# Fitting a minibinder to the helical face of an Hpt domain

The surface that this binder covered was a patch of neighbouring helices on an Hpt domain-containing protein from Nitrosomonadales. Leucines, valines and a methionine made much of it hydrophobic, with serines and charged side chains alongside.

The target sequence: MIDANTEGLRENGRQTSATAPVDVNVLKKLVGDDEAMIRELLHEFRLSSSGIAAELRAACAAGQATAAGALAHKLKSPARSVGALALGELCEKMEKAGKAGDTATLTMLLAGFELELAGVERFLEGRLS

The starting minibinder, 63 residues long: SRRLSRRFRRKIEYHLRKSRRKLHEYRANGGKPVSEEERDYNPEHAEALIDRLASLLEADDNQ

The two are predicted to dock like this:
Amino acid sequence: MIDANTEGLRENGRQTSATAPVDVNVLKKLVGDDEAMIRELLHEFRLSSSGIAAELRAACAAGQATAAGALAHKLKSPARSVGALALGELCEKMEKAGKAGDTATLTMLLAGFELELAGVERFLEGRLS
Amino acid sequence: SRRLSRRFRRKIEYHLRKSRRKLHEYRANGGKPVSEEERDYNPEHAEALIDRLASLLEADDNQ
Repeated sequence: MIDANTEGLRENGRQTSATAPVDVNVLKKLVGDDEAMIRELLHEFRLSSSGIAAELRAACAAGQATAAGALAHKLKSPARSVGALALGELCEKMEKAGKAGDTATLTMLLAGFELELAGVERFLEGRLS
Repeated sequence: SRRLSRRFRRKIEYHLRKSRRKLHEYRANGGKPVSEEERDYNPEHAEALIDRLASLLEADDNQ
């Protein structure tokens, strides 16, 4: 019905494709083919993102919109830097909702954030094994 | 249990300087690639890496 976006795989801003949750070429284009560096950055991201996500969950559950926005901001650049671009977009949306005090939007976005982060975590486990 | 080894920290510092220089050159070139090798350069991805690397150094400095 609303599948007009399937032909829009070239519409990267719409994100209707089944692309992988992490585009490691983003890092490769920035730091080169230094596999050791790439793996260290990915490993550090797994650790920091897990901690930030736990705090973000708690802030959302406590209705702390400003804190949730700040935590989403803290994760945004790391997510984008490793090529987790959809996760980074969710972080930006949550940051904006947090700044606006919009707890309803934060609650809605958190569900999608958890799903996207889980996909990112699974991808990184496979990539780093 | 300190996270950043001296070797990894030096690599972060190198890439941070390099990424900042490339972003500066890109902007000085009117927001356009400076060469064929750089035609796929994405300044938003570079900004994200710069922010992350700077944050890693700041966190390490506070250890």

The binder's first helix lay over target Val31, Met37 and Glu40. Its second ran past target Leu30, Leu41 and Glu44 and the stretch from Ser77 to Leu85. Each mutant carried one replacement and was compared with the parent sequence, meaning the best design up to that point. All structures and binding effects came from computation rather than experiment.

## The binder's N-terminal end and its two helices

The first mutant, R3L, gave a large predicted loss. Binder Arg3 sat in a loop with no steady hold on the target, yet with leucine there the complex could not be modelled reliably. The contacts did not explain this result.

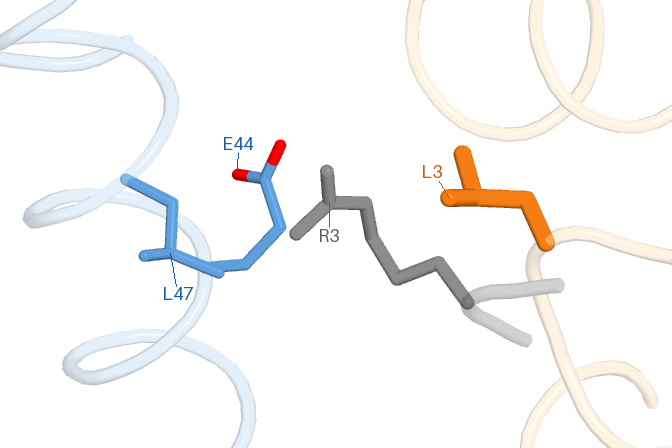
R3L is overlaid on the parent pose near target Glu44 and Leu47, with the old side chain gray, the new one orange and target residues blue. Throughout, dashed lines are the polar contacts of just the one model drawn; some don't hold up in repeat predictions, and the text doesn't count them.

With R52I, in the second helix, predicted binding was weaker. Binder Arg52 had lain against target Leu41, Phe45, Pro78 and Ser81, formed a salt bridge with Glu44, and hydrogen-bonded to Ser81 and the Leu41 backbone. Isoleucine kept only the packing against Leu41, presumably because it lacked both arginine's reach and its polar tip.

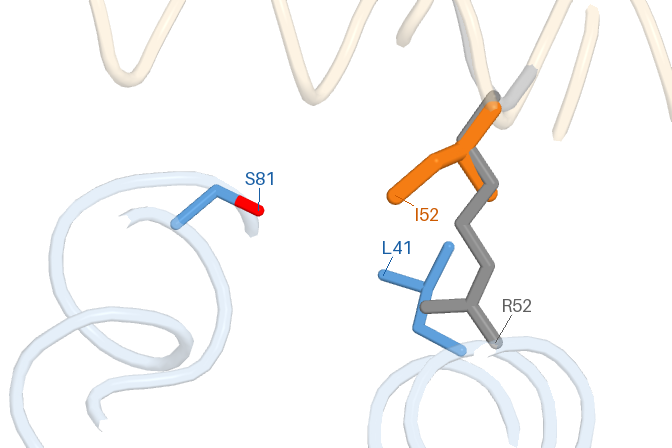
R52I is shown with target Leu41 and Ser81, the parent binder overlaid on the mutant's pose.

H15P, in the first helix, weakened predicted binding greatly. The histidine had rested on target Val31 and Met37, whereas the mutant had no dependable placement. Proline lacks the backbone hydrogen that a helix needs for bonding, so it probably disturbed the helix as well as removing those contacts.

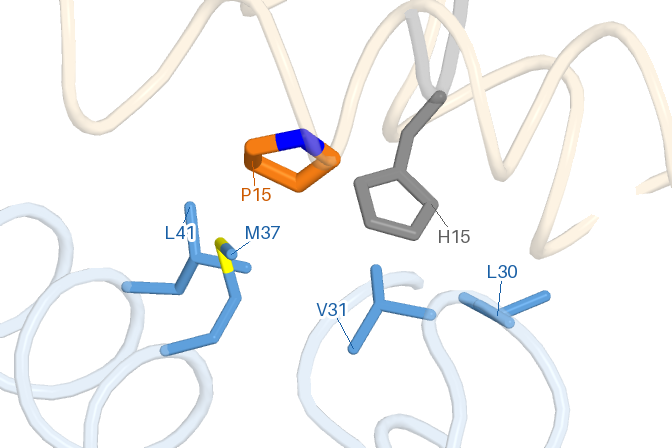
H15P is shown beside target Leu30, Val31, Met37 and Leu41.

K11N, one turn earlier, produced a large predicted gain and was carried forward in the parent sequence. Lysine had made a salt bridge with target Asp34 and touched Met37, and asparagine retained only the Met37 contact. Nearby, binder His15 gained a hydrogen bond to Asp34 and binder Ile12 reached Met37, while binder Arg52 lost touch with target Phe45. The shorter side chain may have let its neighbours settle more favorably, outweighing an exposed salt bridge.

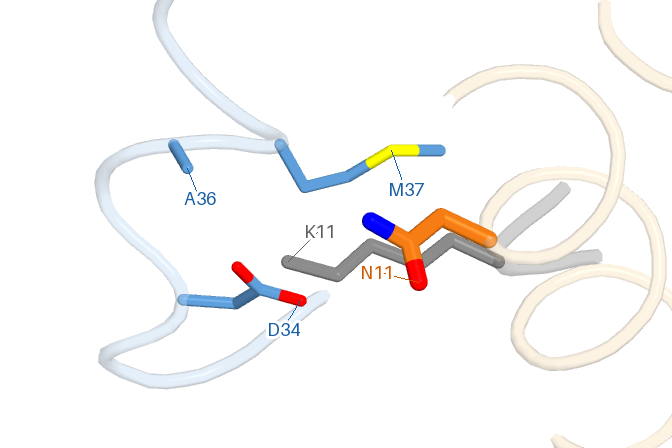
K11N appears with target Asp34, Ala36 and Met37.

## Packing along both helices

A46L brought a large predicted loss against the new parent sequence. Alanine, in the second helix, had only grazed target Leu30, while leucine packed against it. No lost contact accounted for the outcome, although the extra bulk may have been hard to accommodate.

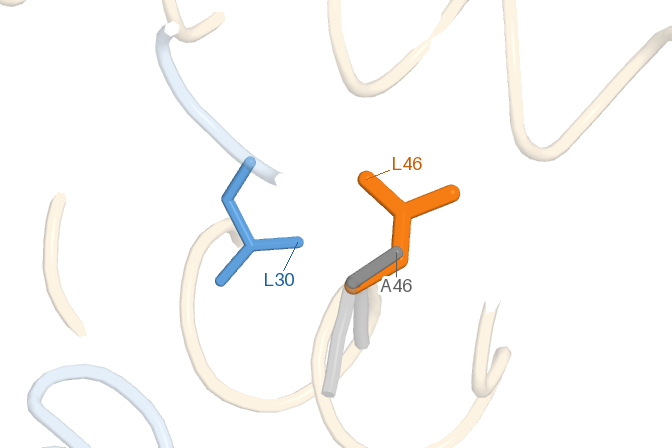
A46L is shown next to target Leu30.

Predicted binding was much weaker with F8V. In the parent, binder Phe8 spread across target Met37, Glu40 and Leu41, but valine made no lasting contact and was probably too short. The second helix also lost hydrogen bonds, from binder Asp51 to target Ser77 and from binder Arg52 to the target Leu41 backbone.

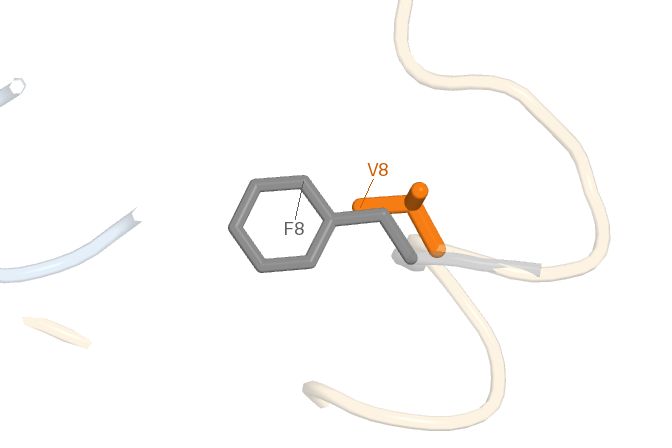
F8V is shown with the parent binder overlaid on the mutant's pose and no target residue near enough to draw.

For A48G, the result was a large predicted loss. Binder Ala48 had nestled against target Ser77, Arg80 and Ser81, whereas glycine only brushed the serines. Binder His45 and Leu49 also let go of target Leu85 and Ser81, respectively. Alanine's methyl group likely filled a small space, and glycine's flexibility may have loosened the helix too.

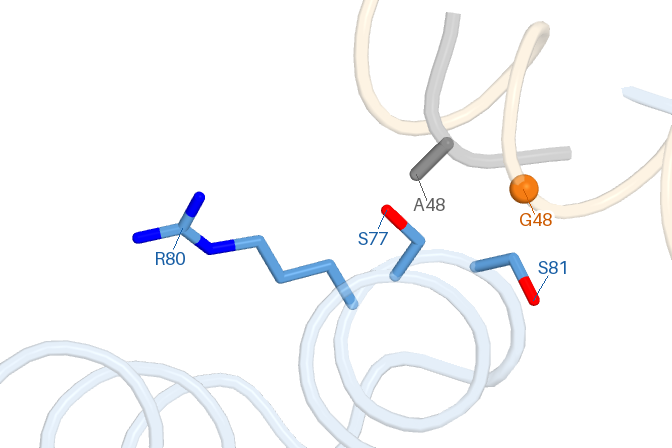
A48G is shown facing target Ser77, Arg80 and Ser81.

L56Y, farther along the second helix, made predicted binding much weaker. Leucine had touched only target Glu44. Tyrosine kept that contact, leaned on target Glu40 and hydrogen-bonded to both its side chain and its backbone. However, binder Phe8, His45 and Ala48 lost their respective contacts with target Leu41, Leu85 and Arg80, suggesting that the ring was accommodated at the expense of the wider fit.

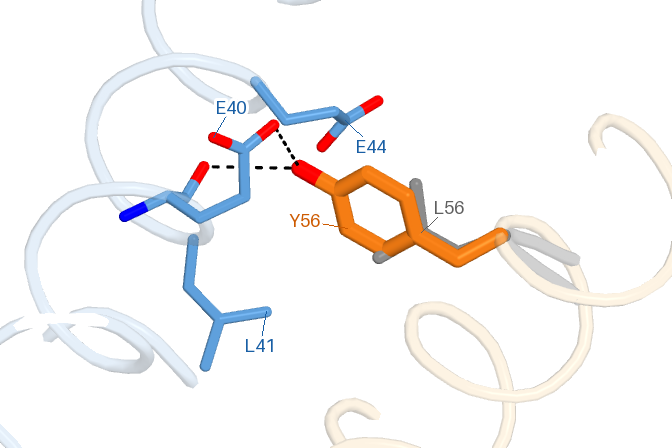
L56Y is shown with target Glu40, Leu41 and Glu44, the parent binder overlaid on the mutant's pose.

The D51S mutant showed a predicted loss. Binder Asp51 had hydrogen-bonded to target Ser77, which the shorter serine scarcely reached. Losing that bond was the simplest explanation.

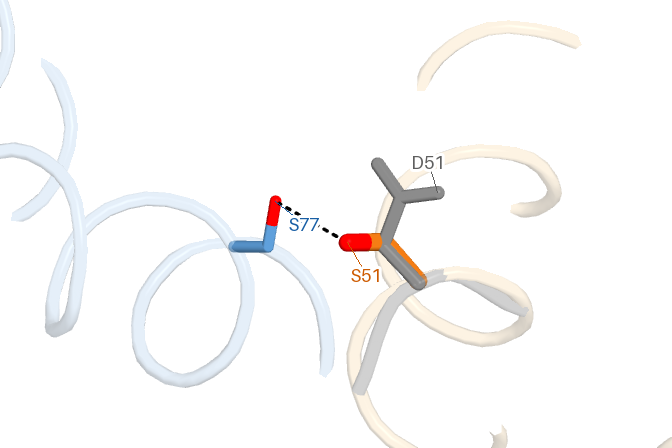
D51S appears beside target Ser77.

L56F led to a large predicted loss. The leucine had rested against target Glu44, and with phenylalanine no trustworthy arrangement of the complex emerged. Together with the tyrosine result, this suggested that binder position 56 tolerated aromatic rings poorly.

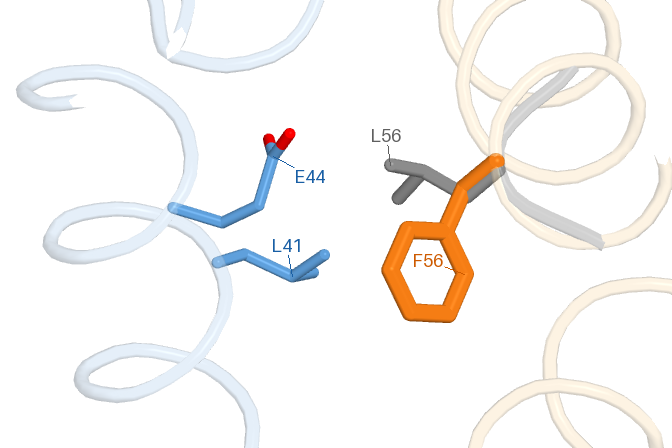
L56F is overlaid on the parent pose near target Leu41 and Glu44.

## The first helix over target Met37 and Glu40

With F8L, predicted binding fell sharply. Leucine touched target Ala36, Met37 and Glu40 but missed Leu41, which phenylalanine had reached. The binder shifted, its His15 losing the hydrogen bond to target Asp34 and its His45 leaving target Val26 and Leu85. Hydrophobic character alone was apparently insufficient at this position.

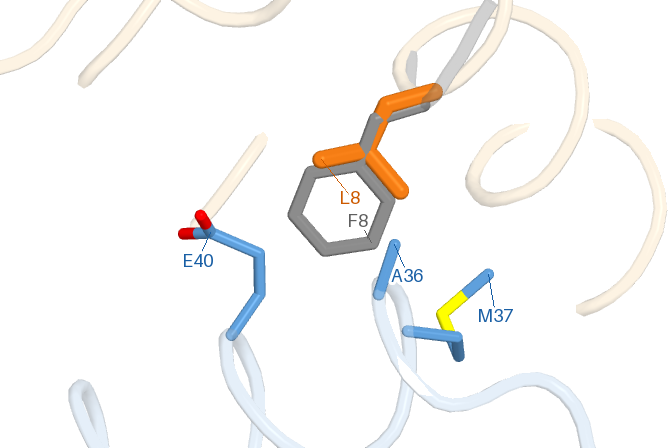
F8L is shown with target Ala36, Met37 and Glu40, the parent binder overlaid on the mutant's pose.

F8Y added just a hydroxyl group, and the predicted loss was large. The ring still lay on target Met37 and Glu40 but no longer on Leu41. Binder Arg52 also lost its packing against Leu41, and binder Ala48 its contact with target Ser77. The polar hydroxyl may have kept the ring from seating as before.

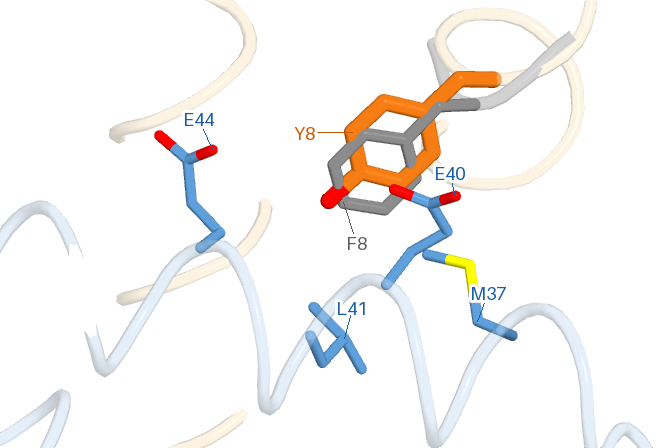
F8Y appears among target Met37, Glu40, Leu41 and Glu44.

F8R weakened predicted binding, though less severely than the other replacements here. Arginine traded the ring's packing for a salt bridge with target Glu40, which may have offered partial compensation. None of the four alternatives to binder Phe8 kept its contact with target Leu41, pointing to a preference for phenylalanine's particular shape.

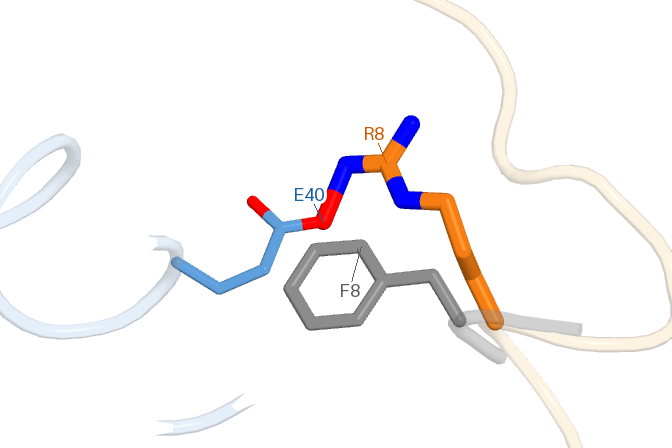
F8R is shown with target Glu40, the parent binder overlaid on the mutant's pose.

## Polar side chains across the interface

H45D, early in the second helix, caused a large predicted loss. Histidine had covered target Val26 and Leu85, while aspartate merely skimmed target Val26, Leu30 and Arg80. Binder Ala48 also left Arg80, and binder Asp51 lost its hydrogen bond to target Ser77. A small, charged group was probably a poor match for this hydrophobic patch.

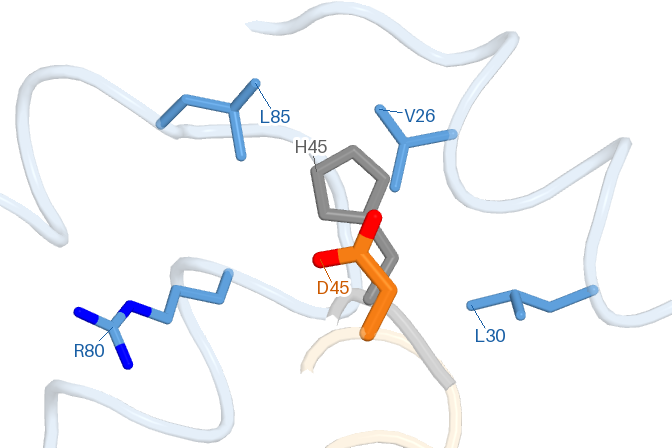
H45D is shown with target Val26, Leu30, Arg80 and Leu85.

D40S left predicted binding essentially unchanged, and the parent sequence was retained. Binder Asp40, in a loop, had formed a salt bridge with target Lys29, which serine hardly touched. That charge pair seemed to contribute little, as is common where water competes for both partners.

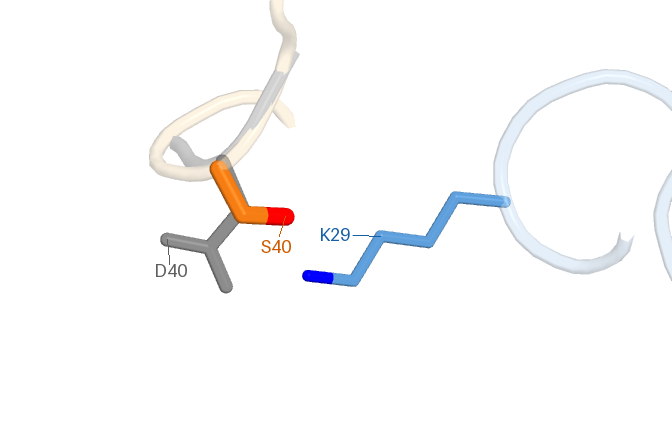
D40S appears next to target Lys29.

Predicted binding became much weaker with R52L. Leucine only leaned on target Glu44, giving up arginine's salt bridge to it, the hydrogen bonds to target Ser81 and the Leu41 backbone, and the packing against Leu41 and Pro78. As with isoleucine, a shorter hydrocarbon seemed unable to stand in for a side chain that joined several parts of the site.

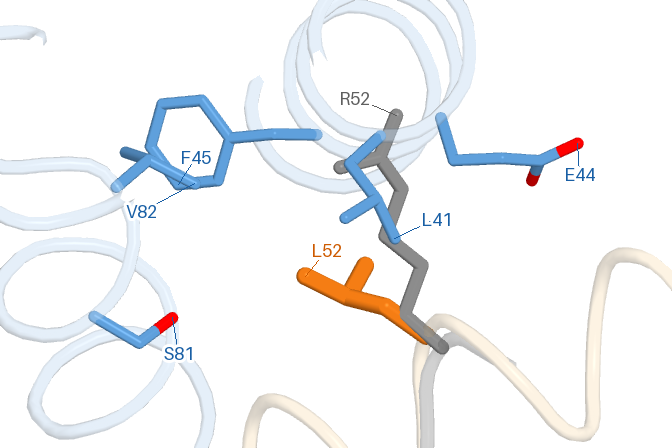
R52L is shown with target Leu41, Glu44, Phe45, Ser81 and Val82, the parent binder overlaid on the mutant's pose.

N11L resulted in a large predicted loss. Asparagine had sat on target Met37, but the binder now adopted a different pose, with leucine against target Leu41 and Glu44. A hydrophobic side chain here may have encouraged a poorer arrangement. The earlier gain from asparagine therefore seemed to involve more than removing lysine's charge.

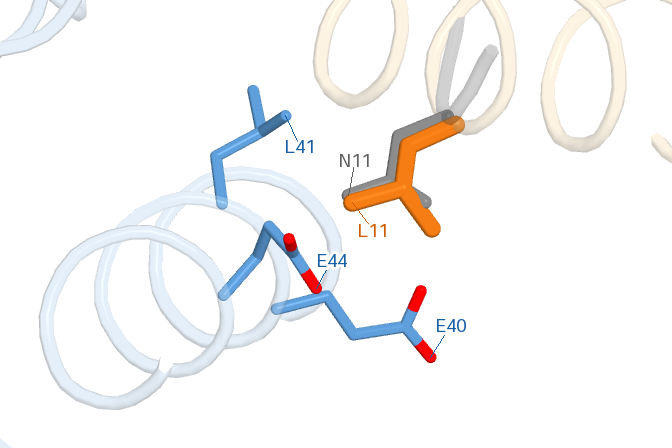
N11L is shown with target Glu40, Leu41 and Glu44, the parent binder overlaid on the mutant's pose.

## The second helix over target Ser81

L49F made predicted binding stronger, and this mutant became the parent sequence. Leucine had contacted target Leu30 and Ser81. Phenylalanine kept both and extended to target Leu27, Val31 and Leu41, probably filling a hydrophobic hollow more completely. The gain came even though binder Ile12 left target Met37 and binder His15 lost its hydrogen bond to target Asp34, so neither contact appeared indispensable.

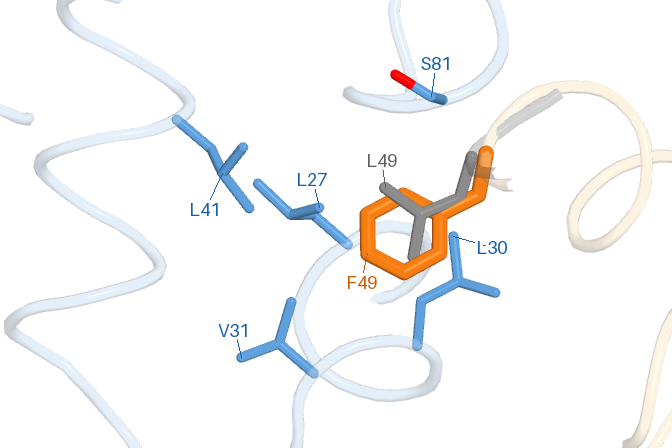
L49F is shown among target Leu27, Leu30, Val31, Leu41 and Ser81.

A48Y gave a large predicted loss. Alanine had fitted against target Ser77, Arg80 and Ser81, but with tyrosine the binder could not be placed with confidence. The ring was probably too big for so close an approach, just as glycine had seemed too small.

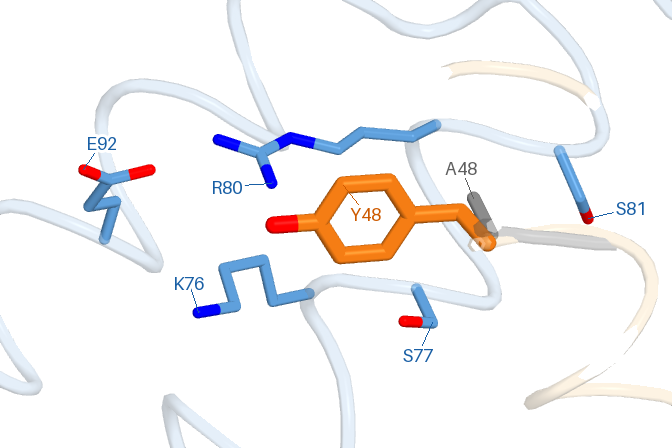
A48Y is overlaid on the parent pose near target Lys76, Ser77, Arg80, Ser81 and Glu92.

## The interface as a whole

The best design carried K11N and L49F. Its predicted binding was much stronger than that of the starting minibinder, and its interface was modelled with confidence.

The final sequence: SRRLSRRFRRNIEYHLRKSRRKLHEYRANGGKPVSEEERDYNPEHAEAFIDRLASLLEADDNQ

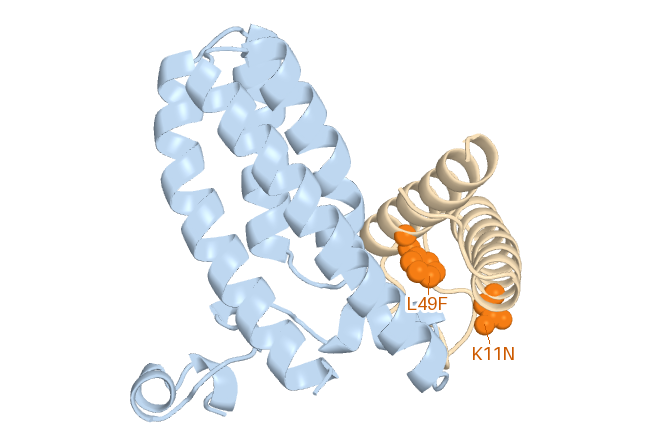
The final complex is shown with the target pale blue, the binder pale orange and the side chains from K11N and L49F as orange spheres.

The predictions favored a binder that presented two phenylalanines to this target. Binder Phe49 occupied the patch formed by target Leu27, Leu30, Val31 and Leu41, while binder Phe8 spanned target Met37, Glu40, Leu41 and Glu44. At binder position 52 they favored arginine, long enough to pack while bonding to target Glu44, Ser81 and the Leu41 backbone.

Around these anchors, the preferred binder residues were a small alanine at 48, a neutral, polar asparagine at 11, and histidines at 15 and 45 lying on hydrophobic target side chains. Alanine at 46, aspartate at 51 and leucine at 56 each did better than the alternatives tried, as did arginine at 3, for unclear reasons. Loop position 40 accepted either aspartate or serine.

The changes to avoid, according to the predictions, were proline or glycine at the helical contacts tested, extra bulk at binder positions 46, 48 and 56, aspartate at 45, and plain hydrocarbons at 11 and 52. New hydrogen bonds or salt bridges did not ensure a predicted gain. Added bulk was favored only where it reached more of the target's hydrophobic surface and left the other anchors seated.